# Design review: an antibody Fv against a TfoX/Sxy family protein

The target is a TfoX/Sxy family protein from Hyphomonadaceae.

Target sequence: MTKQDNPFHTYVEDLFANLGRIRIRKMFGGAGVYSGEDMFALIDQDQIYVKSDDALKADLVDEGGQPFEWTNPNTGKTITMSYVSLPVNALDDRDEASGWARKALDVAVQARRAKVKSPRRTTF

Starting Fv, with VH and VL each numbered sequentially: VH: EVQLVESGGGVVQPGRSLRLSCAASGFTFSDYAFHWVRQAPGRGLEWVAVIFRFFGLTHYVDSVKGRFTISRDNSKNTLYLQMNSLRAEDTAVYFCASDRRPGRITLAYWGQGTLVTVSS VL: DIQMTQSPSSLSASVGDRVTITCRASQSISKKLNWYQQKPGKAPNLLIFAASSLQSGVPSRFSGSGSGTEFTLTISSLQPEDFAAYYCLQIHQLPLTFGQGTRLEIK

Folding the sequences together gives this model.
Amino acid sequence: MTKQDNPFHTYVEDLFANLGRIRIRKMFGGAGVYSGEDMFALIDQDQIYVKSDDALKADLVDEGGQPFEWTNPNTGKTITMSYVSLPVNALDDRDEASGWARKALDVAVQARRAKVKSPRRTTF
Amino acid sequence: EVQLVESGGGVVQPGRSLRLSCAASGFTFSDYAFHWVRQAPGRGLEWVAVIFRFFGLTHYVDSVKGRFTISRDNSKNTLYLQMNSLRAEDTAVYFCASDRRPGRITLAYWGQGTLVTVSS
Amino acid sequence: DIQMTQSPSSLSASVGDRVTITCRASQSISKKLNWYQQKPGKAPNLLIFAASSLQSGVPSRFSGSGSGTEFTLTISSLQPEDFAAYYCLQIHQLPLTFGQGTRLEIK
Repeated sequence: MTKQDNPFHTYVEDLFANLGRIRIRKMFGGAGVYSGEDMFALIDQDQIYVKSDDALKADLVDEGGQPFEWTNPNTGKTITMSYVSLPVNALDDRDEASGWARKALDVAVQARRAKVKSPRRTTF
Repeated sequence: EVQLVESGGGVVQPGRSLRLSCAASGFTFSDYAFHWVRQAPGRGLEWVAVIFRFFGLTHYVDSVKGRFTISRDNSKNTLYLQMNSLRAEDTAVYFCASDRRPGRITLAYWGQGTLVTVSS
Repeated sequence: DIQMTQSPSSLSASVGDRVTITCRASQSISKKLNWYQQKPGKAPNLLIFAASSLQSGVPSRFSGSGSGTEFTLTISSLQPEDFAAYYCLQIHQLPLTFGQGTRLEIK
């Protein structure tokens, strides 16, 4: 592989290859990792965090994952995001990493569907 | 019959560099992650660094970040530790270690160690 | 970083004694804990992985227990070859961290 725009992004594409096509899009301070329109992971300082609900967070933390926390440099306040880092054993195992990623993608899809409210349309 | 054999230790002055090697046999080298662990004389064990099998991903203990580089050459079945800007507190026996299974950290197999002494 | 506190730091015992060594983690590490034996001048040797699983070739007098933050290594009947240093290692998060060690000496 000769494409070297960001070596860590290349690694993430390789790690999640079993998930199918993904896209990595630069964000403020890091990158978002997408399948279709759903952001299921983020990259911050060469760490991979996956989108989590309470159940997935508990599973990831039990395996060594750490909740993503962001501290506003101006106020000093810390916000815990709904993302949890991949366990260390997943960093070197495409099947395990993609397994966590599929669960995170399911969380992201359900979160998007929960926010969408389709107005009823009366067709005459 | 997994074997790990470290070499390259010696006596060096502070600020100098040294490169350690770990020759591995008895398994498919490219399938495993490898670690360096050190032990100062009369002291406990300290994990130093890992290199994973995929993409050469690495992690280090804070005290060596920016000074030490772990690397591997899969064609030579050899793990390396490049140690730059050495300090007296880096004096230790350095062990290489490998995991029992691909993709699972265990530190199950160890070499016998090589001594690095950093002194004036 | 996860700190591992091992106790006691040293212990004198006689052949045939039951010996218990403890390891406390500064945060939950689930069962991601290994135990190692190290004899003088030698490399560490894996005894227990996943808190309680006995490594192949290790005598059954060794056992491990615990989860979360509290872990024990037990030798049910001490043998002459068991006089060594013992270390716990957490493998839950990077950086990996060892306990300070326990030196087991013959009384």

All structures and effects on binding here are computed predictions, presumably reasonable but never measured.

## Candidate 1

The first swaps are VH Gly103 to Pro and VH Arg104 to Tyr, in CDR-H3; the predicted effect is inconsequential. The proline rests against target Asn89, while the tyrosine gives up a salt bridge to target Glu96. VH Ile105 also loses its backbone hydrogen bond to target Asn89. These losses seem either minor or offset by new packing.

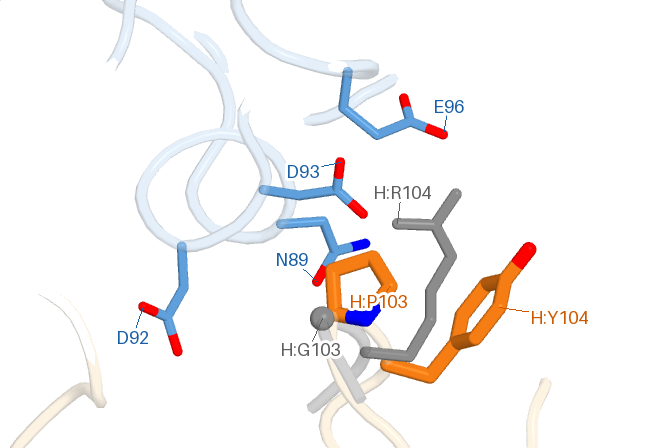
VH Gly103 to Pro and VH Arg104 to Tyr near target Asn89 and Glu96, with old side chains gray, new ones orange and target residues blue. Dashes in these pictures mark polar contacts in a single prediction; the text goes by what most predictions agree on, which may be fewer bonds.

## Candidate 2

With VH Phe52 to Thr in CDR-H2 and VH Gly103 to Arg, binding is expected to stay level with the parent. Threonine keeps the contact with target Asp92 and adds a hydrogen bond. The new arginine pairs with target Asp93, but VH Arg53 loses its salt bridge to target Asp92, possibly an even trade.

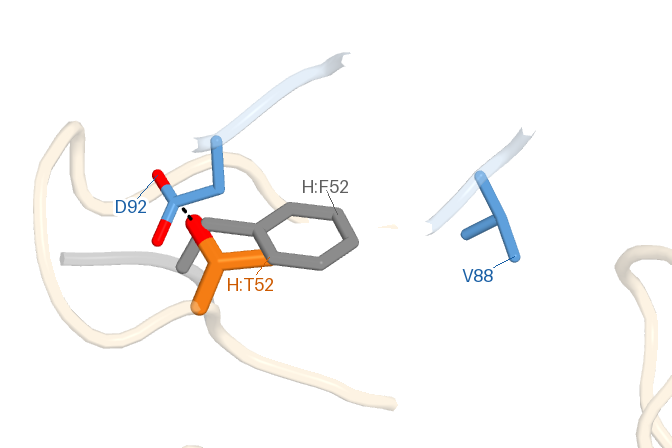
VH Phe52 to Thr beside target Val88 and Asp92.

## Candidate 3

Under VL His92 to Asn and VL Leu94 to Ala, in CDR-L3, predicted affinity falls sharply. In the parent, the histidine lies against target Glu63 and Gly64, and the leucine against target Val88. Smaller side chains may remove needed packing, but this candidate cannot be placed reliably on the target, so its contacts are unknown.

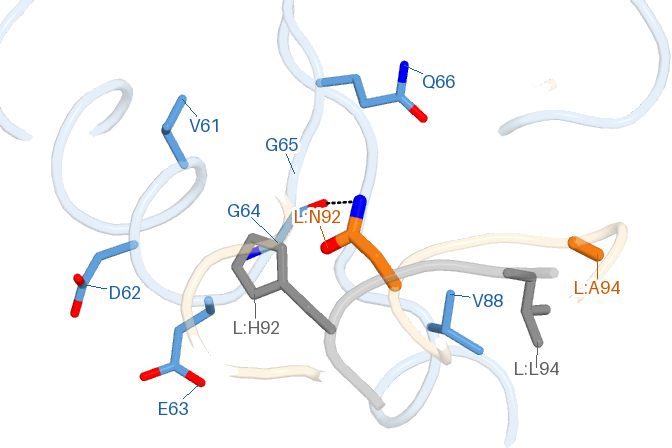
VL His92 to Asn and VL Leu94 to Ala, with target Glu63, Gly64 and Val88.

## Candidate 4

VH Arg53 to Asn and VH Phe54 to Lys, in CDR-H2, are predicted to make little difference. Both positions keep their backbone hydrogen bonds to target Asp92 but lose their packing, and the salt bridge goes too. VH Phe55 may compensate through new contacts with target Asp14, Leu15 and Asp92.

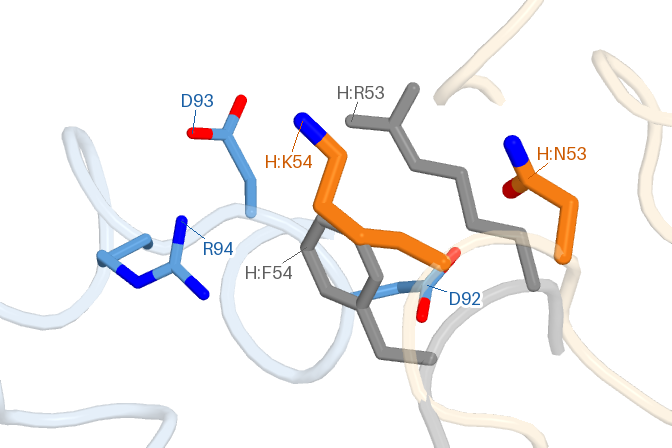
VH Arg53 to Asn and VH Phe54 to Lys, with target Asp92, Asp93 and Arg94.

## Candidate 5

With VH Arg53 to Lys and VH Phe54 to Ile, binding is expected to increase. Lysine preserves the arginine's interactions with target Asp92. Isoleucine keeps the contacts along target Asp92 to Arg94 and also reaches Tyr11, while VH Phe52 picks up target Leu91. A better nonpolar fit is plausible, though neither swap is tested alone. This candidate becomes the parent.

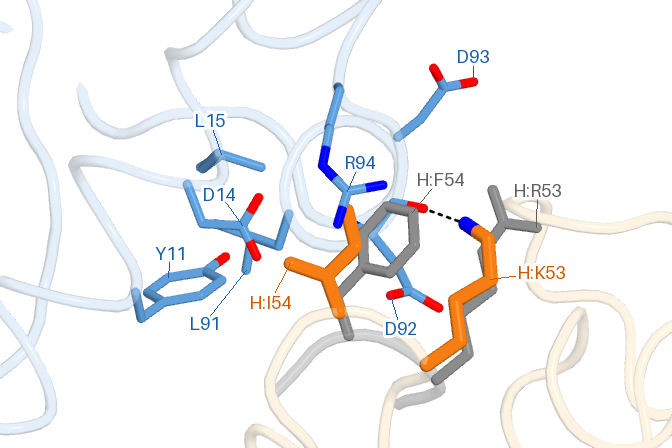
VH Arg53 to Lys and VH Phe54 to Ile, with target Tyr11 and Leu91 through Arg94.

## Candidate 6

Under VH Phe55 to Val and VH Arg104 to Asn, modelled affinity moves downward. Valine, in CDR-H2, stays on target Tyr11 but trades Pro7 and Thr10 for Asp14. Neutral asparagine cannot keep the salt bridge to target Glu96, and VH Lys53 loses its own to target Asp92. The losses may add up.

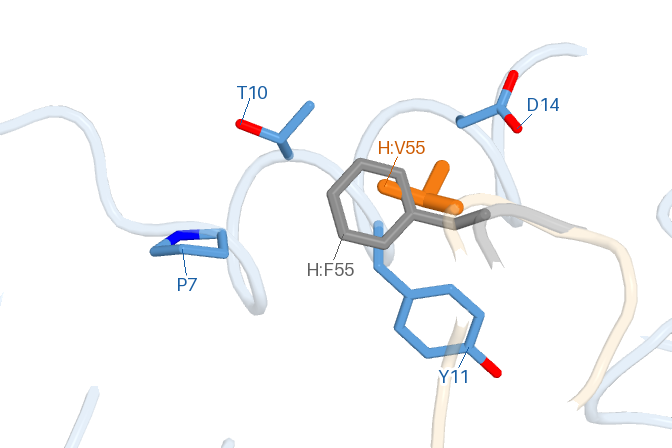
VH Phe55 to Val beside target Pro7, Thr10, Tyr11 and Asp14.

## Candidate 7

For VH Lys53 to Arg with VH Phe55 to Leu, the predicted effect is detrimental. Arginine engages target Asp92 as lysine does, and leucine exchanges target Pro7 for Asp14. VH Arg104 loses its salt bridge to target Glu96, but candidate 1 tolerates that loss, so the contacts offer no clear cause.

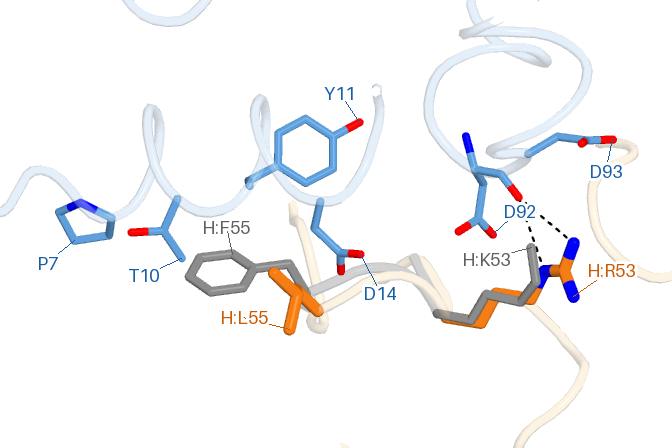
VH Lys53 to Arg and VH Phe55 to Leu, with target Pro7, Tyr11, Asp14 and Asp92.

## Candidate 8

With VH Phe55 to Tyr and, in CDR-L1, VL Ser30 to Arg, binding is expected to decrease. Tyrosine keeps the ring's contacts, and arginine forms salt bridges with target Asp62 and Glu63, where serine hardly reaches. VH Lys53, however, loses its salt bridge to target Asp92. The new charge pairs may not repay the cost of displacing water.

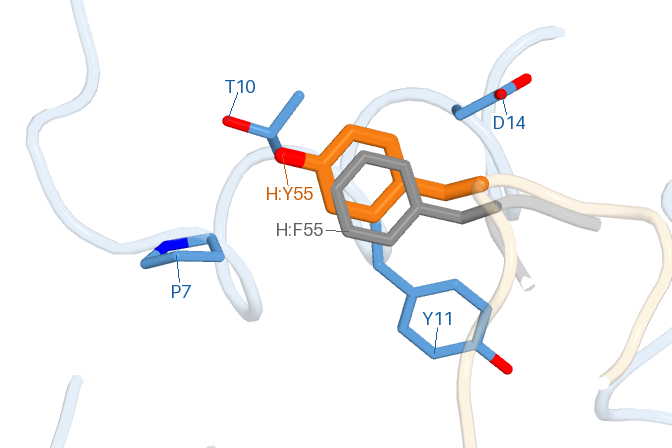
VH Phe55 to Tyr beside target Pro7, Thr10 and Tyr11.

## Candidate 9

Under VH Phe55 to Gly and VL Lys32 to His, predicted affinity moves upward. Glycine gives up the ring's packing and only grazes target Tyr11. In CDR-L1, histidine replaces a salt bridge and a bond to the backbone of target Glu63 with packing and a side-chain hydrogen bond. Glycine may let CDR-H2 settle, or histidine may fit better; their effects cannot be separated. Both swaps carry into the new parent.

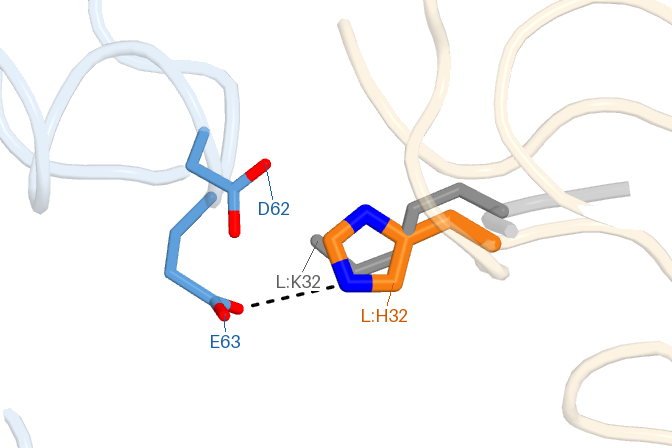
VL Lys32 to His beside target Asp62 and Glu63.

## Candidate 10

VH Phe34 to Leu in CDR-H1 and VL Leu96 to Phe in CDR-L3 are computed to be inconsequential together. Neither residue at VH position 34 holds a stable contact with the target. The larger VL side chain now reaches target Val88, with no evident benefit.

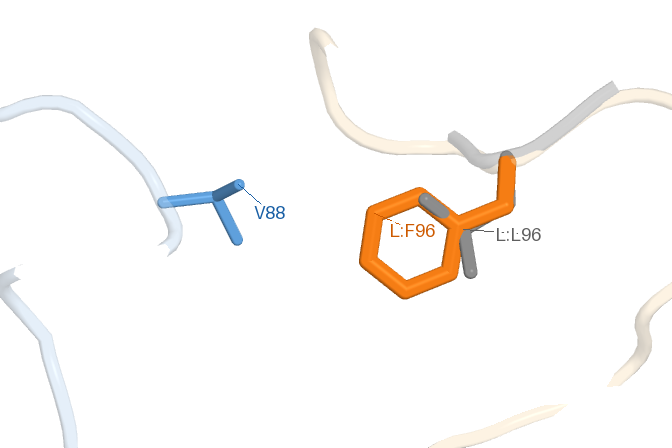
VL Leu96 to Phe beside target Val88.

## Candidate 11

With VL Gln55 to Glu in CDR-L2 and VL Leu96 to Phe, binding is expected to match the parent. The glutamate, like the glutamine, makes no lasting target contact. Phenylalanine again meets target Val88, while VH Ile105 loses its hydrogen bond to target Asn89. Perhaps VL Leu94 and VH Ile105 already cover that valine adequately.

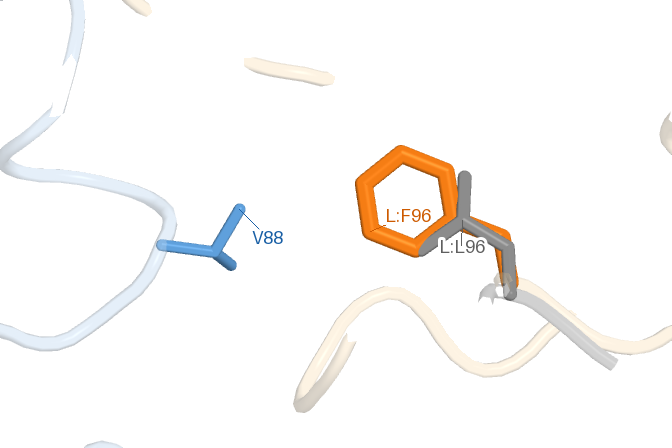
VL Leu96 to Phe, shown with target Val88.

## Candidate 12

Under VH Ile54 to Met and VH Leu57 to Phe, in CDR-H2, computed affinity drops. Methionine trades target Asp14 for Leu15, and phenylalanine adds target Leu91 to Phe8 and Tyr11. VH Lys53 loses its hydrogen bond to the backbone of target Asp92, suggesting that the longer and bulkier side chains displace the loop.

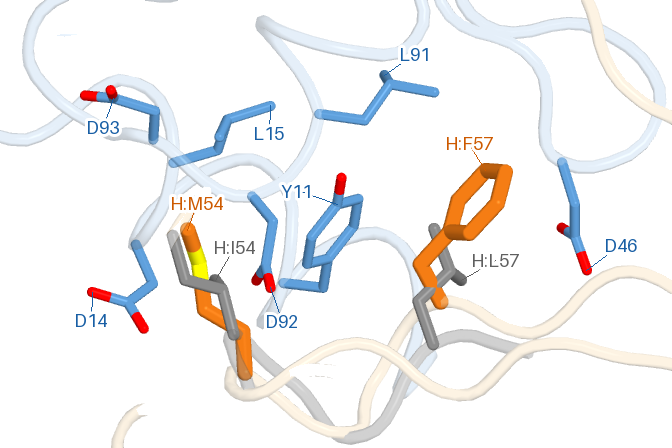
VH Ile54 to Met and VH Leu57 to Phe, with target Tyr11, Leu15, Leu91 and Asp92.

## Candidate 13

For VH Phe34 to Leu with VH Thr106 to Ser, the predicted effect is negligible. Neither the CDR-H1 nor the CDR-H3 position consistently touches the target before or after, which probably explains why smaller side chains are tolerated.

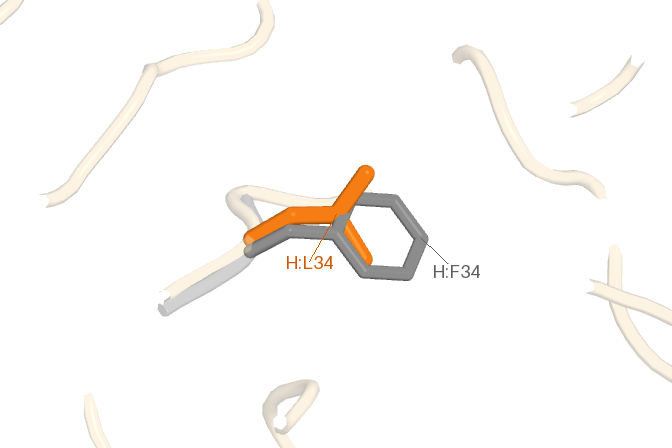
VH Phe34 to Leu, with no target residue near enough to draw.

## Candidate 14

With VH Phe52 to Gly and VH Gly103 to Phe, binding is expected to fall far below the parent. Glycine removes the packing against target Leu91 and Asp92, while the new ring meets target Asp93. VH Lys53 again loses its bond to the target backbone. Candidate 2 tolerates threonine and a large arginine at these positions, so the missing side chain at VH position 52 is the likelier cause, though unproven.

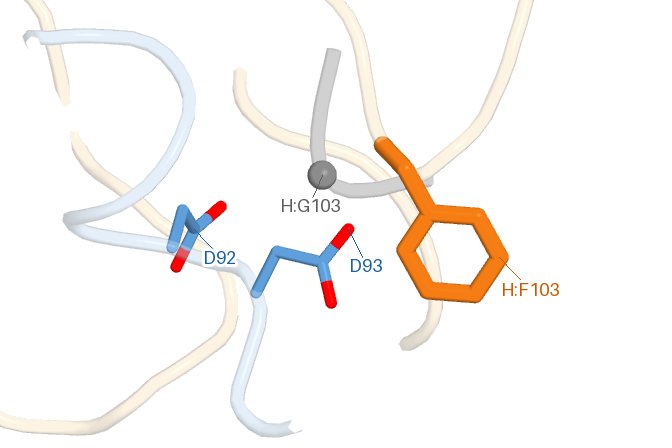
VH Gly103 to Phe beside target Asp92 and Asp93.

## Candidate 15

Under VH Lys53 to Arg and VH Ile54 to Phe, predicted affinity drops steeply. These swaps undo candidate 5. Arginine matches the lysine's contacts, whereas phenylalanine loses target Asp14 and Asp93. A compact, branched side chain may fit between the target's helix and loop better than a flat ring.

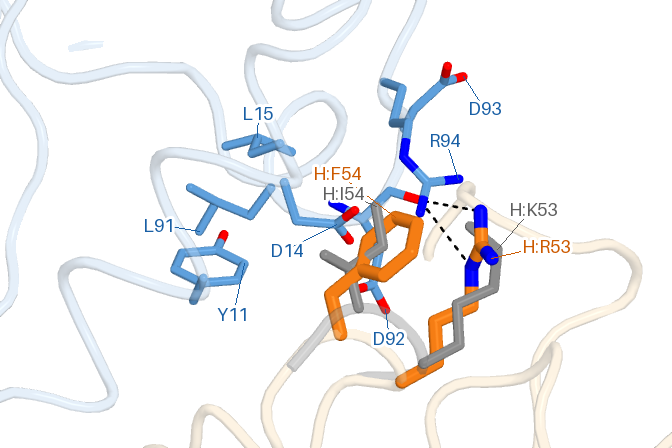
VH Lys53 to Arg and VH Ile54 to Phe, with target Tyr11, Asp14 and Asp92 through Arg94.

## Candidate 16

VL Ser30 to Lys and VL His92 to Lys are predicted to be strongly detrimental together. VL Lys30 forms salt bridges with target Asp62 and Glu63, and VL Lys92 retains the histidine's packing partners. However, VL His32 stops packing against target Glu63, and VL Gln93 lets go of target Gly64. The added charges seem to disturb a fit that matters more.

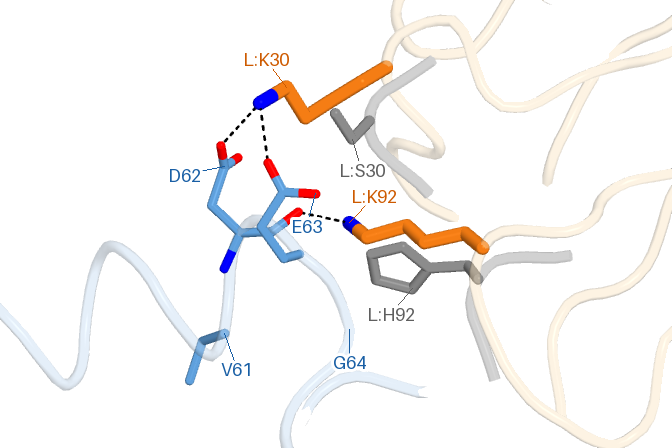
VL Ser30 to Lys and VL His92 to Lys, with target Asp62, Glu63 and Gly64.

## The resulting design

Candidate 9 is the best overall and is predicted to bind far better than the start, with a confidently modelled interface. It carries VH Arg53 to Lys, VH Phe54 to Ile, VH Phe55 to Gly and VL Lys32 to His.

Final sequence: VH: EVQLVESGGGVVQPGRSLRLSCAASGFTFSDYAFHWVRQAPGRGLEWVAVIFKIGGLTHYVDSVKGRFTISRDNSKNTLYLQMNSLRAEDTAVYFCASDRRPGRITLAYWGQGTLVTVSS VL: DIQMTQSPSSLSASVGDRVTITCRASQSISKHLNWYQQKPGKAPNLLIFAASSLQSGVPSRFSGSGSGTEFTLTISSLQPEDFAAYYCLQIHQLPLTFGQGTRLEIK

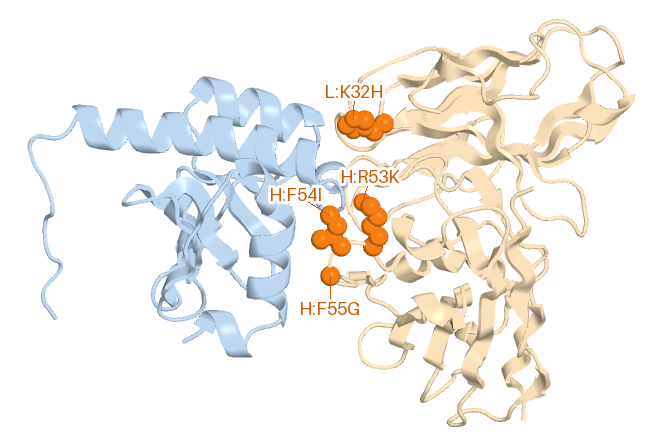
The final complex, with the target pale blue, the binder pale orange and side chains that differ from the start as orange spheres.

## What this target wants

The predictions favor a CDR-H2 that holds target Asp92 through backbone hydrogen bonds from VH Lys53 and VH Ile54. Hydrophobic packing surrounds these bonds: VH Phe52 meets target Leu91, while VH Ile54 and VH Leu57 meet target Tyr11. VH position 55 can be glycine, at least alongside VL His32. VH Ile105 and VL Leu94 provide aliphatic cover for target Val88, and VH Arg104 adds an apparently replaceable salt bridge to target Glu96.

Around target Glu63 to Gln66, the predictions favor the packing and hydrogen bonds of VL His32, VL His92 and VL Gln93. Although this patch is acidic, both candidates that add positive charge there fare worse.

The predictions also argue against shrinking VL His92 and VL Leu94 together, stripping the side chain from VH position 52, restoring arginine and phenylalanine at VH positions 53 and 54, or combining VH Met54 with VH Phe57. Every swap is tested with a partner, so each single-position preference remains an inference.